# Designing a minibinder against a LytTR family regulator

This site on a LytTR family transcriptional regulator from Bacillota poses a problem of mixed chemistry. Helical methionines and valines lie among charged side chains, next to a strand and loops that offer backbone hydrogen bonds. A binder has to cover greasy surface without burying polar groups unpaired.

Target sequence, possibly one domain of the protein: MSCDDIVYFEKKGRQAVIHTISENFKANMTTEEIWKQLDDKVFAHIHVSYIINLGHIRAIDGDEVVMDNEERLLIARSHKQNLKEKHMEFVRRMV

Starting binder, a helical design of 87 residues: SHAKRRLAMWKFLFKKEREEVEAAAARGEKADRSLVSPAYLKKVYKEYGISEKENPYYLELLTELMKELMDELEARAAAKGGALKNQ

Computed backbone of the complex, before any changes:
């Protein structure tokens, strides 16, 4: 499974759930530990509980992001501007 | 994947518009800012299956990026023209 298949990471105590296009996996790692290994040009925090893949954003609708696996995730107020900036930078690099 | 397909579509659209602007510059013409108008971009995006109703966020984001592209290309053309005059 490649990072391209990963839609987002969800904090579950001392573990993380890896959400992909098709199925979910558990990791015996915290989202903090996972974050240290991620490319911050590709992934972003949007909430204390969620780290998302910027390449899998289908839409941003109000205070929610719609991901390619059809899930809607809450964007914490403190993260909203940073998400929009990071997503713009991500798309800018690809076009 | 959906992500790769979506980004390939954006990349193709931007390449097409970049080539149009560069061709105009090669003919000694100024960039046509109508290429960044919301009405024009909405029409072009719709031709690639991008709906204003379905994805107003991406329409706005891509419009902003296209304006940045046009500004960048105009700046390059101005710098090149200035260099030629200094000969």
């Amino acid at each position: 499974m490649s990072c391209d298949d990963i839609v987002y990471f969800e904090k579950k105590g001392r573990q993380a759930v890896i959400h992909t296009i098709s199925e979910n996996f558990k990791a015996n790692m915290t989202t903090e530990e996972i974050w240290k290994q991620l490319d911050d040009k590709v992934f972003a925090h949007i909430h204390v509980s969620y780290i998302i893949n910027l390449g899998h954003i289908r839409a941003i609708d109000g205070d929610e992001v719609v991901m390619d696996n059809e899930e809607r995730l809450l964007i914490a107020r403190s993260h909203k501007q940073n998400l929009k900036e990071k997503h713009m930078e991500f798309v800018r690099r690809m076009v | 994947s959906h992500a790769k397909r979506r980004l390939a579509m954006w990349k193709f659209l931007f390449k097409k518009e970049r080539e149009e602007v560069e061709a105009a510059a090669a003919r000694g013409e100024k960039a046509d800012r109508s290429l960044v108008s919301p009405a024009y971009l909405k029409k072009v995006y719709k031709e690639y299956g991008i709906s204003e109703k379905e994805n107003p966020y991406y329409l706005e984001l891509l419009t902003e990026l296209m304006k940045e592209l046009m500004d960048e290309l105009e700046a390059r053309a101005a710098a090149k023209g200035g260099a030629l005059k200094n000969q």

Every structure and outcome here comes from computed predictions of the interface, not from measurement. Each mutant is made from the best design so far, the current lead, and compared with it.

1. Tyr57His, Leu61His and Leu62Phe change the binder's third helix. Tyr57 rests against target Ile60 and His87 and hydrogen-bonds to the histidine, Leu61 covers target His87, Met88 and Val91, and Leu62 grazes that valine. The predicted effect on binding is a large reduction, so the starting design stays. No reliable complex emerges, perhaps because polar histidines cover this surface poorly, though the three effects cannot be separated.

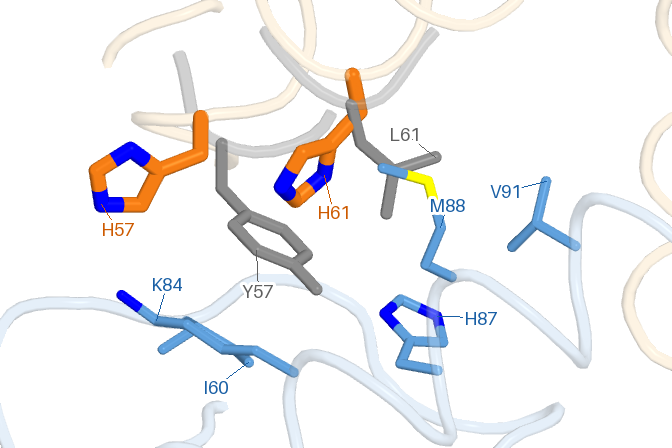
Leu61His and Tyr57His are laid onto the earlier pose near target Ile60, His87, Met88 and Val91, with old side chains gray, new ones orange and target residues blue. Here and below, any dashes link polar atoms that lie close in one sampled model; only those that persist from model to model count as bonds in the text.

2. Leu7Pro replaces a first-helix leucine that lies against target Met94. Modelling suggests much poorer binding, and the lead is unchanged. The mutant cannot be placed with confidence. Proline lacks the amide hydrogen that a helix uses, so it probably distorts the backbone as well as removing a hydrophobic contact.

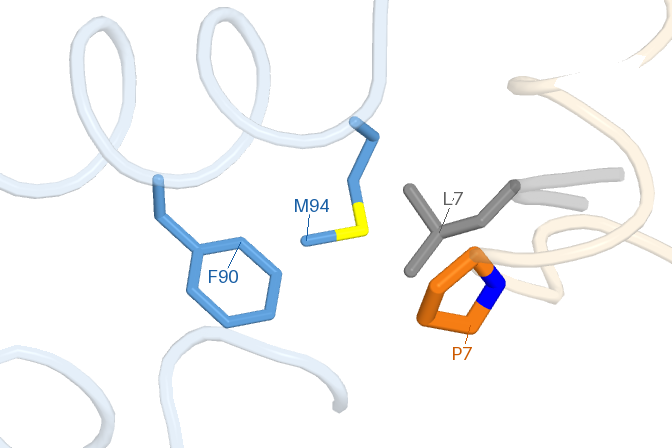
Leu7Pro is shown with target Phe90 and Met94.

3. Phe14Lys, Glu52Asp and Tyr58Gly come together. Phe14, in the first helix, touches target Val95, while loop residue Glu52 has no lasting partner. Tyr58, in the third helix, lies against target Arg58 and His87 and hydrogen-bonds to that histidine and the target's Ile57 backbone. With these substitutions the predicted complex is far weaker, and they are dropped. No dependable binding mode remains, plausibly because two aromatic contacts vanish and glycine loosens the helix.

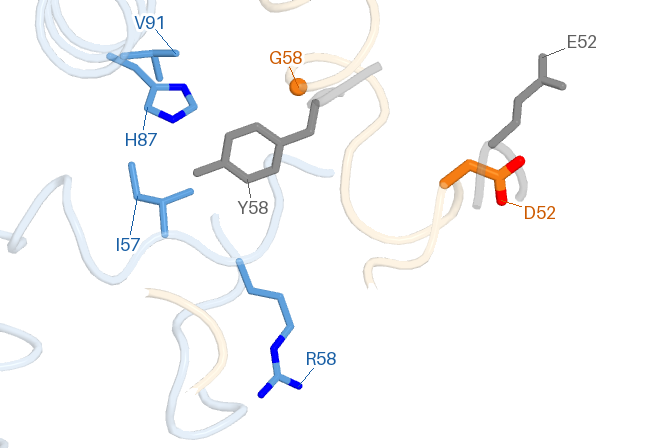
Tyr58Gly and Glu52Asp are shown with target Ile57, Arg58, His87 and Val91.

4. Tyr45Phe removes a hydroxyl from a second-helix residue with no persistent target contact. The mutant's predicted affinity rises above that of the starting design, and it becomes the current lead. Phe45 also stays off the target, but binder Trp10 now meets target Phe90 and Met94, and binder His2 meets target Arg58, while binder Glu64 leaves target Met88. The benefit is presumably indirect, perhaps through altered packing of the binder's helices.

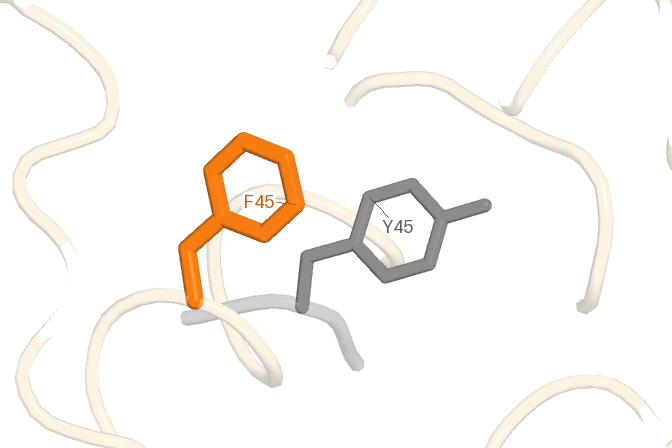
Tyr45Phe is shown with no target residue near enough to draw.

5. Trp10Met and Arg18Tyr in the first helix accompany Leu65Glu in the third. Trp10 covers target Phe90, Val91 and Met94, Arg18 brushes target Val95, and Leu65 sits against target Met88, Val91 and Arg92. Judged against the current lead, the computed effect is a steep loss of binding, and none is kept. No convincing complex forms. A carboxylate facing methionine and valine is a likely cost, although it is not tested alone.

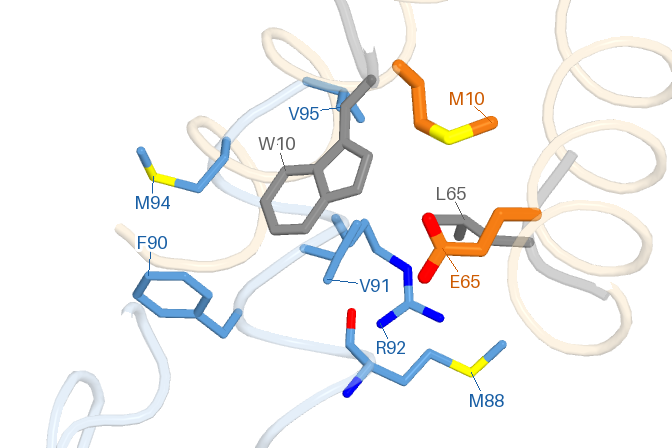
Trp10Met and Leu65Glu are laid onto the earlier pose beside target Met88, Phe90, Val91, Arg92 and Met94.

6. Ala3His, Lys11Phe and Tyr57Asn span the first and third helices. Ala3 skims target Gly55, His56 and Asp68, Lys11 just reaches target Met94, and Tyr57 engages target Ile60 and His87. The calculation suggests far poorer binding, so the lead holds. The mutant's placement is uncertain. Asparagine, like histidine earlier, may be too small and polar to stand in for Tyr57, but both come with other substitutions.

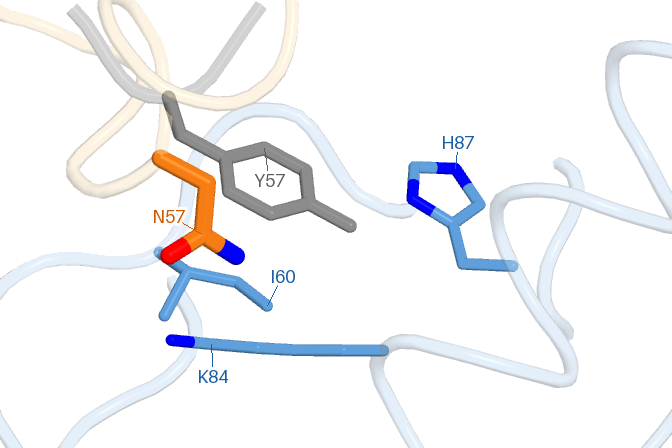
Tyr57Asn is laid onto the earlier pose near target Ile60, Lys84 and His87.

7. Leu7Glu puts a charge where the binder's leucine meets target Met94. When it is introduced, the modelled complex is much weaker, and leucine stays. Glu7 still touches the methionine, but binder Leu61 loses target Val91, and the salt bridge from binder Glu68 to target Arg92 breaks. A charge on this greasy patch may shift the whole binder.

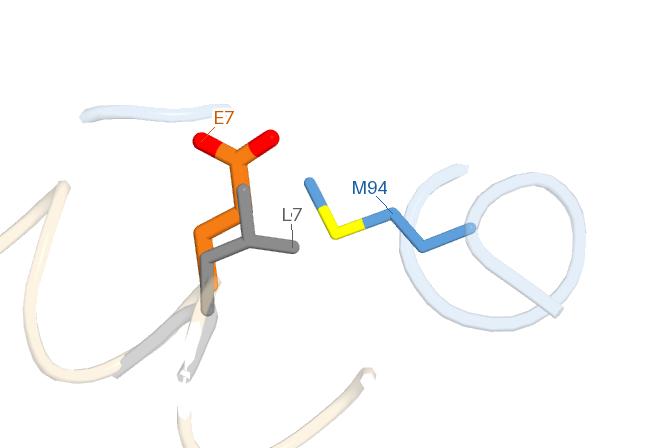
Leu7Glu is shown with target Met94.

8. Arg18Val shortens a first-helix side chain that only brushes target Val95. Predicted affinity sinks far below the current lead's, so arginine is retained. Val18 has no stable contact, and binder Tyr58 loses both hydrogen bonds to the target. New contacts do not compensate: binder Asn55 meets target Ala59, and binder Leu69 and Glu72 reach target Arg92, the latter by a salt bridge. Valine's branched side chain suits helices poorly, which may explain such distant effects.

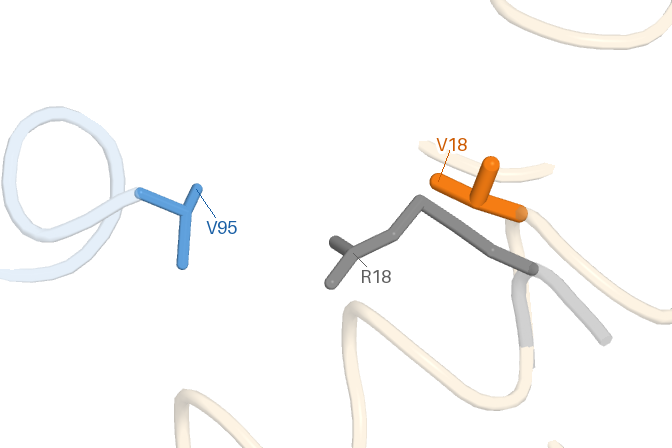
Arg18Val is shown with target Val95.

9. Lys11Glu, Tyr58Asn and Glu68Lys reverse two charges and remove a ring. Lys11 grazes target Met94, Tyr58 hydrogen-bonds to the target's His87 and Ile57 backbone, and Glu68 pairs with target Arg92. The expected effect on binding is a large reduction, and the lead stands. No trustworthy arrangement is found. Lysine facing arginine would turn attraction into repulsion, which is one possible cause among several.

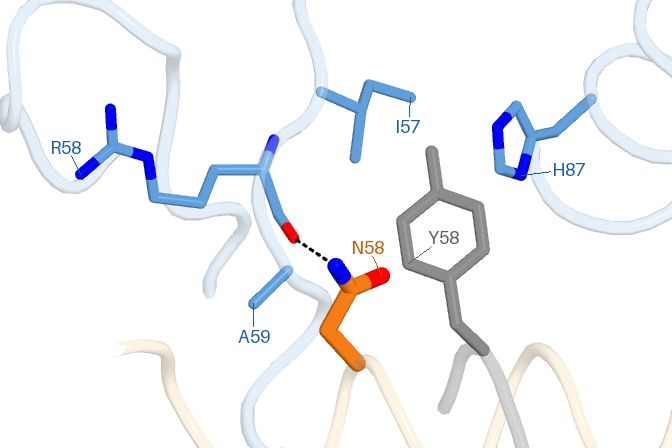
Tyr58Asn is shown with target Ile57, Arg58, Ala59 and His87.

10. Glu68Asp shortens by one carbon the third-helix residue that forms a salt bridge with target Arg92. Modelling points to poorer binding, so glutamate stays. The aspartate hardly reaches the arginine. Binder Glu64 gains target Lys84 and Met88, and binder Leu69 gains target Arg92, without making up the difference. Because the charge is unchanged, reach seems to be what matters.

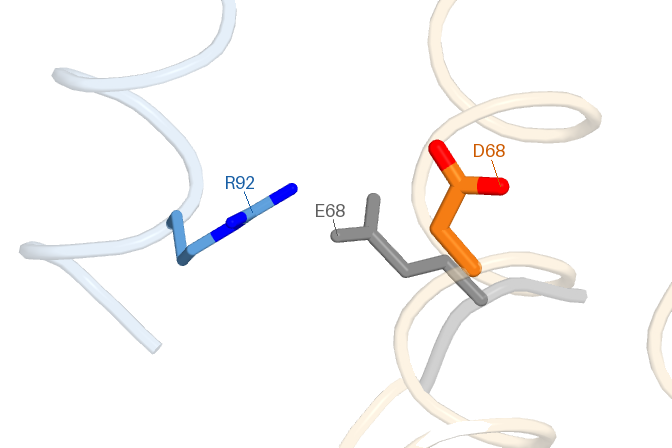
Glu68Asp is shown with target Arg92.

11. Arg6Phe and Glu17Ala in the first helix join Tyr58Met. Arg6 hydrogen-bonds to the target backbone at Gly55 and Ile57 and pairs with target Asp68. Glu17 has no regular partner, and Tyr58 bonds to target Ile57 and His87. With all three introduced, the predicted complex is tighter, and this mutant becomes the current lead. Phe6 lies on target Val91, and Met58 still touches target His87. Binder Ser1 and the Ala3 backbone now hydrogen-bond to target Asp68, and Ala3 meets target His56, though binder Trp10 leaves target Phe90. The new packing and amino-terminal bonds may offset the lost polar contacts, but no single substitution can take the credit.

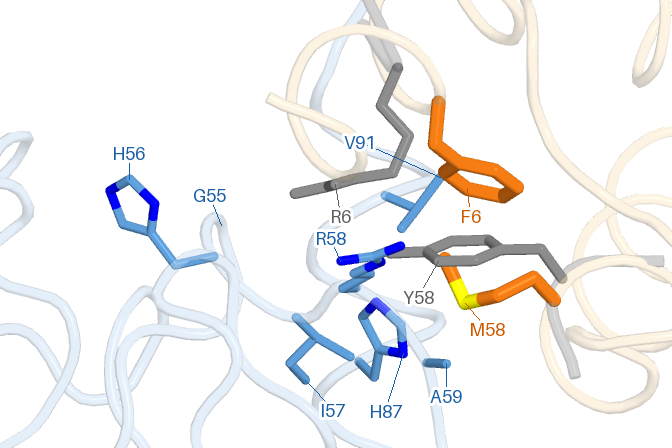
Tyr58Met and Arg6Phe are shown with target Gly55, Ile57, His87 and Val91.

12. Trp10Met is now made alone. In this lead, Trp10 spreads over target Val91, Arg92, Met94 and Val95 and hydrogen-bonds to the Val91 backbone. Computed affinity falls far below the current lead's, and the mutant is set aside. It finds no reliable position on the target. In this particular background, a slender methionine apparently cannot replace the broad indole ring.

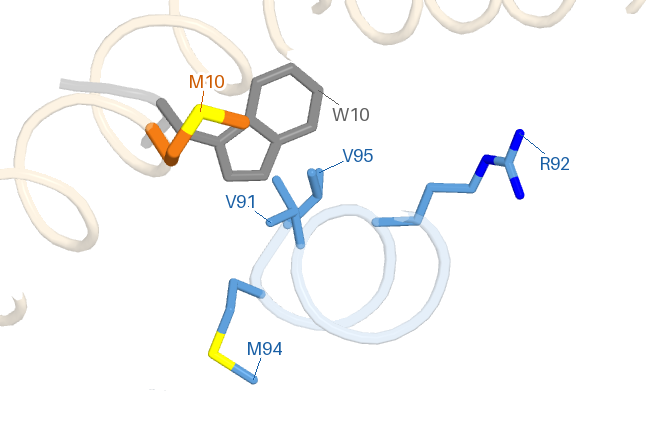
Trp10Met is shown with target Val91, Arg92, Met94 and Val95.

13. Ser1Met, Trp10Arg and Phe14Tyr alter the binder's tip and first helix. Ser1 hydrogen-bonds to target Asp68, Trp10 covers the patch around target Val91, and Phe14 rests on target Val95. The predicted effect is a sharp drop in binding, and the lead is kept. The model cannot settle on a complex. Arginine on a largely nonpolar patch is a reasonable suspect, though either companion may contribute.

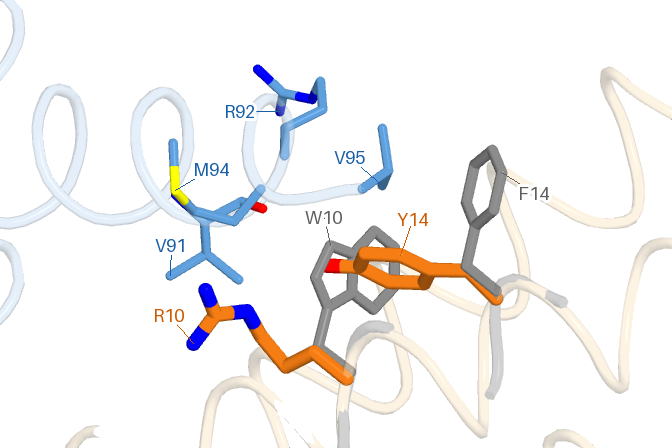
Trp10Arg and Phe14Tyr are laid onto the earlier pose beside target Val91, Arg92, Met94 and Val95.

14. Lys11Met, Asn55Gln and Leu61His are combined. Lys11 now lies against target Met94, loop residue Asn55 skims target Arg58 and Ala59, and Leu61 covers target His87, Met88 and Val91. The calculation suggests much poorer binding, and nothing carries forward. There is no credible complex to inspect. Both mutants containing His61 fare badly, which hints that this position needs a nonpolar side chain.

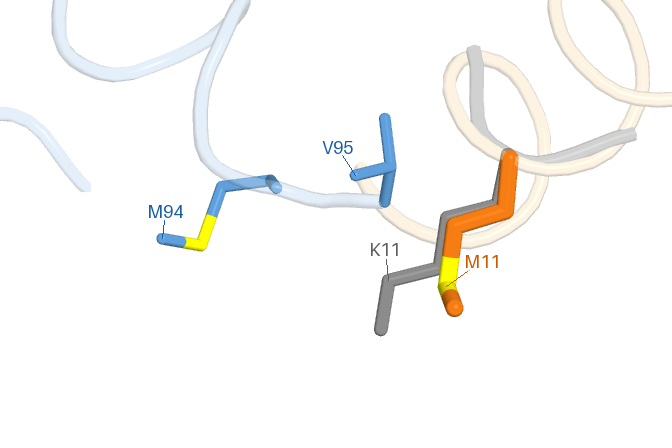
Lys11Met is laid onto the earlier pose near target Met94 and Val95.

15. Leu7Glu returns in a lead whose Leu7 touches target Phe90, Val91 and Met94. The modelled complex is weaker, so leucine again stays. Glu7 keeps only the methionine contact, while binder Ser1, Ala3 and Lys11 lose contacts with target Asp68, His56 and Met94, respectively. A loss in two backgrounds supports the inference that this patch disfavors a carboxylate.

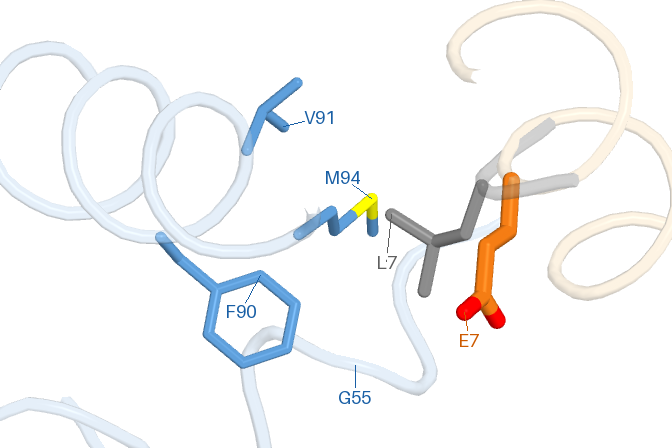
Leu7Glu is shown with target Gly55, Phe90, Val91 and Met94.

16. Phe6Arg, Trp10Met and Val36Leu are made together. Phe6 touches target Val91, Trp10 covers target Val91, Arg92, Met94 and Val95, and loop residue Val36 has no consistent target contact. Predicted affinity rises above the current lead's, and all three are kept. Arg6 regains the target's Gly55 backbone and its salt bridge with target Asp68, despite lying near the like charge of target Arg58. Met10 touches only target Val91, and Leu36 stays off the interface. Binder Arg18 now hydrogen-bonds to the target's Val95 backbone and binder Tyr57 gains target Ala59, while Ser1 and Ala3 lose their holds. The restored arginine may anchor the helix enough to tolerate methionine, but the contacts do not fully explain the contrast with Trp10Met alone.

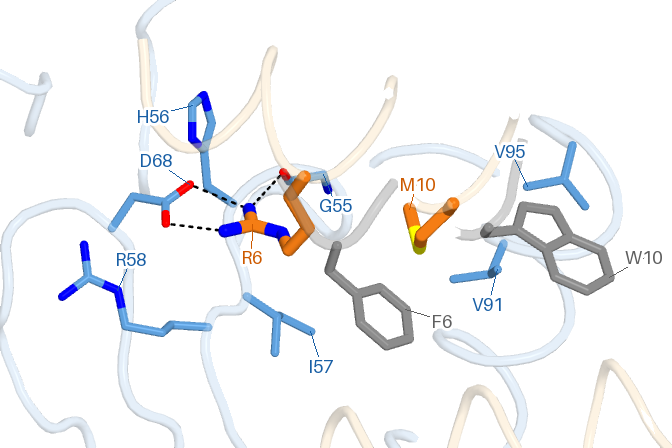
Trp10Met and Phe6Arg are shown with target Gly55, Arg58, Asp68, Val91 and Val95.

This last mutant is the best design overall, with a confidently modelled interface and far better predicted binding than the start. It carries Trp10Met, Glu17Ala, Val36Leu, Tyr45Phe and Tyr58Met, with the original Arg6 restored.

Final sequence: SHAKRRLAMMKFLFKKAREEVEAAAARGEKADRSLLSPAYLKKVFKEYGISEKENPYMLELLTELMKELMDELEARAAAKGGALKNQ

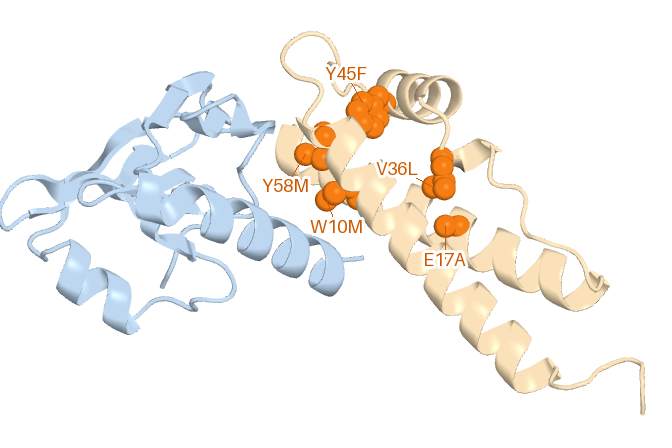
The final complex is shown with the target pale blue, the binder pale orange and side chains that differ from the start as orange spheres.

The predictions favor a binder that lays nonpolar side chains along the target's helix: Leu7 on target Met94, Phe14 on target Val95, and Leu61 and Leu65 around target Met88. Binder Tyr57 adds a ring against target Ala59 and Ile60 and a hydrogen bond to target His87. Binder positions 10 and 58 do best with sizeable hydrophobic residues, although methionine at 10 is favored only alongside Phe6Arg and Val36Leu. Away from the interface, phenylalanine is preferred to tyrosine at binder position 45.

Around this core, the predictions favor long charged side chains: binder Glu68 for target Arg92, binder Arg18 for the target's Val95 backbone, and binder Arg6 for target Asp68, though Phe6 serves in one background. They disfavor proline or glutamate at binder position 7, valine at 18 and a shorter acid at 68. Less certainly, since the evidence comes from combined substitutions, they argue against small polar or charged replacements at binder positions 10, 14, 57, 58, 61 and 65.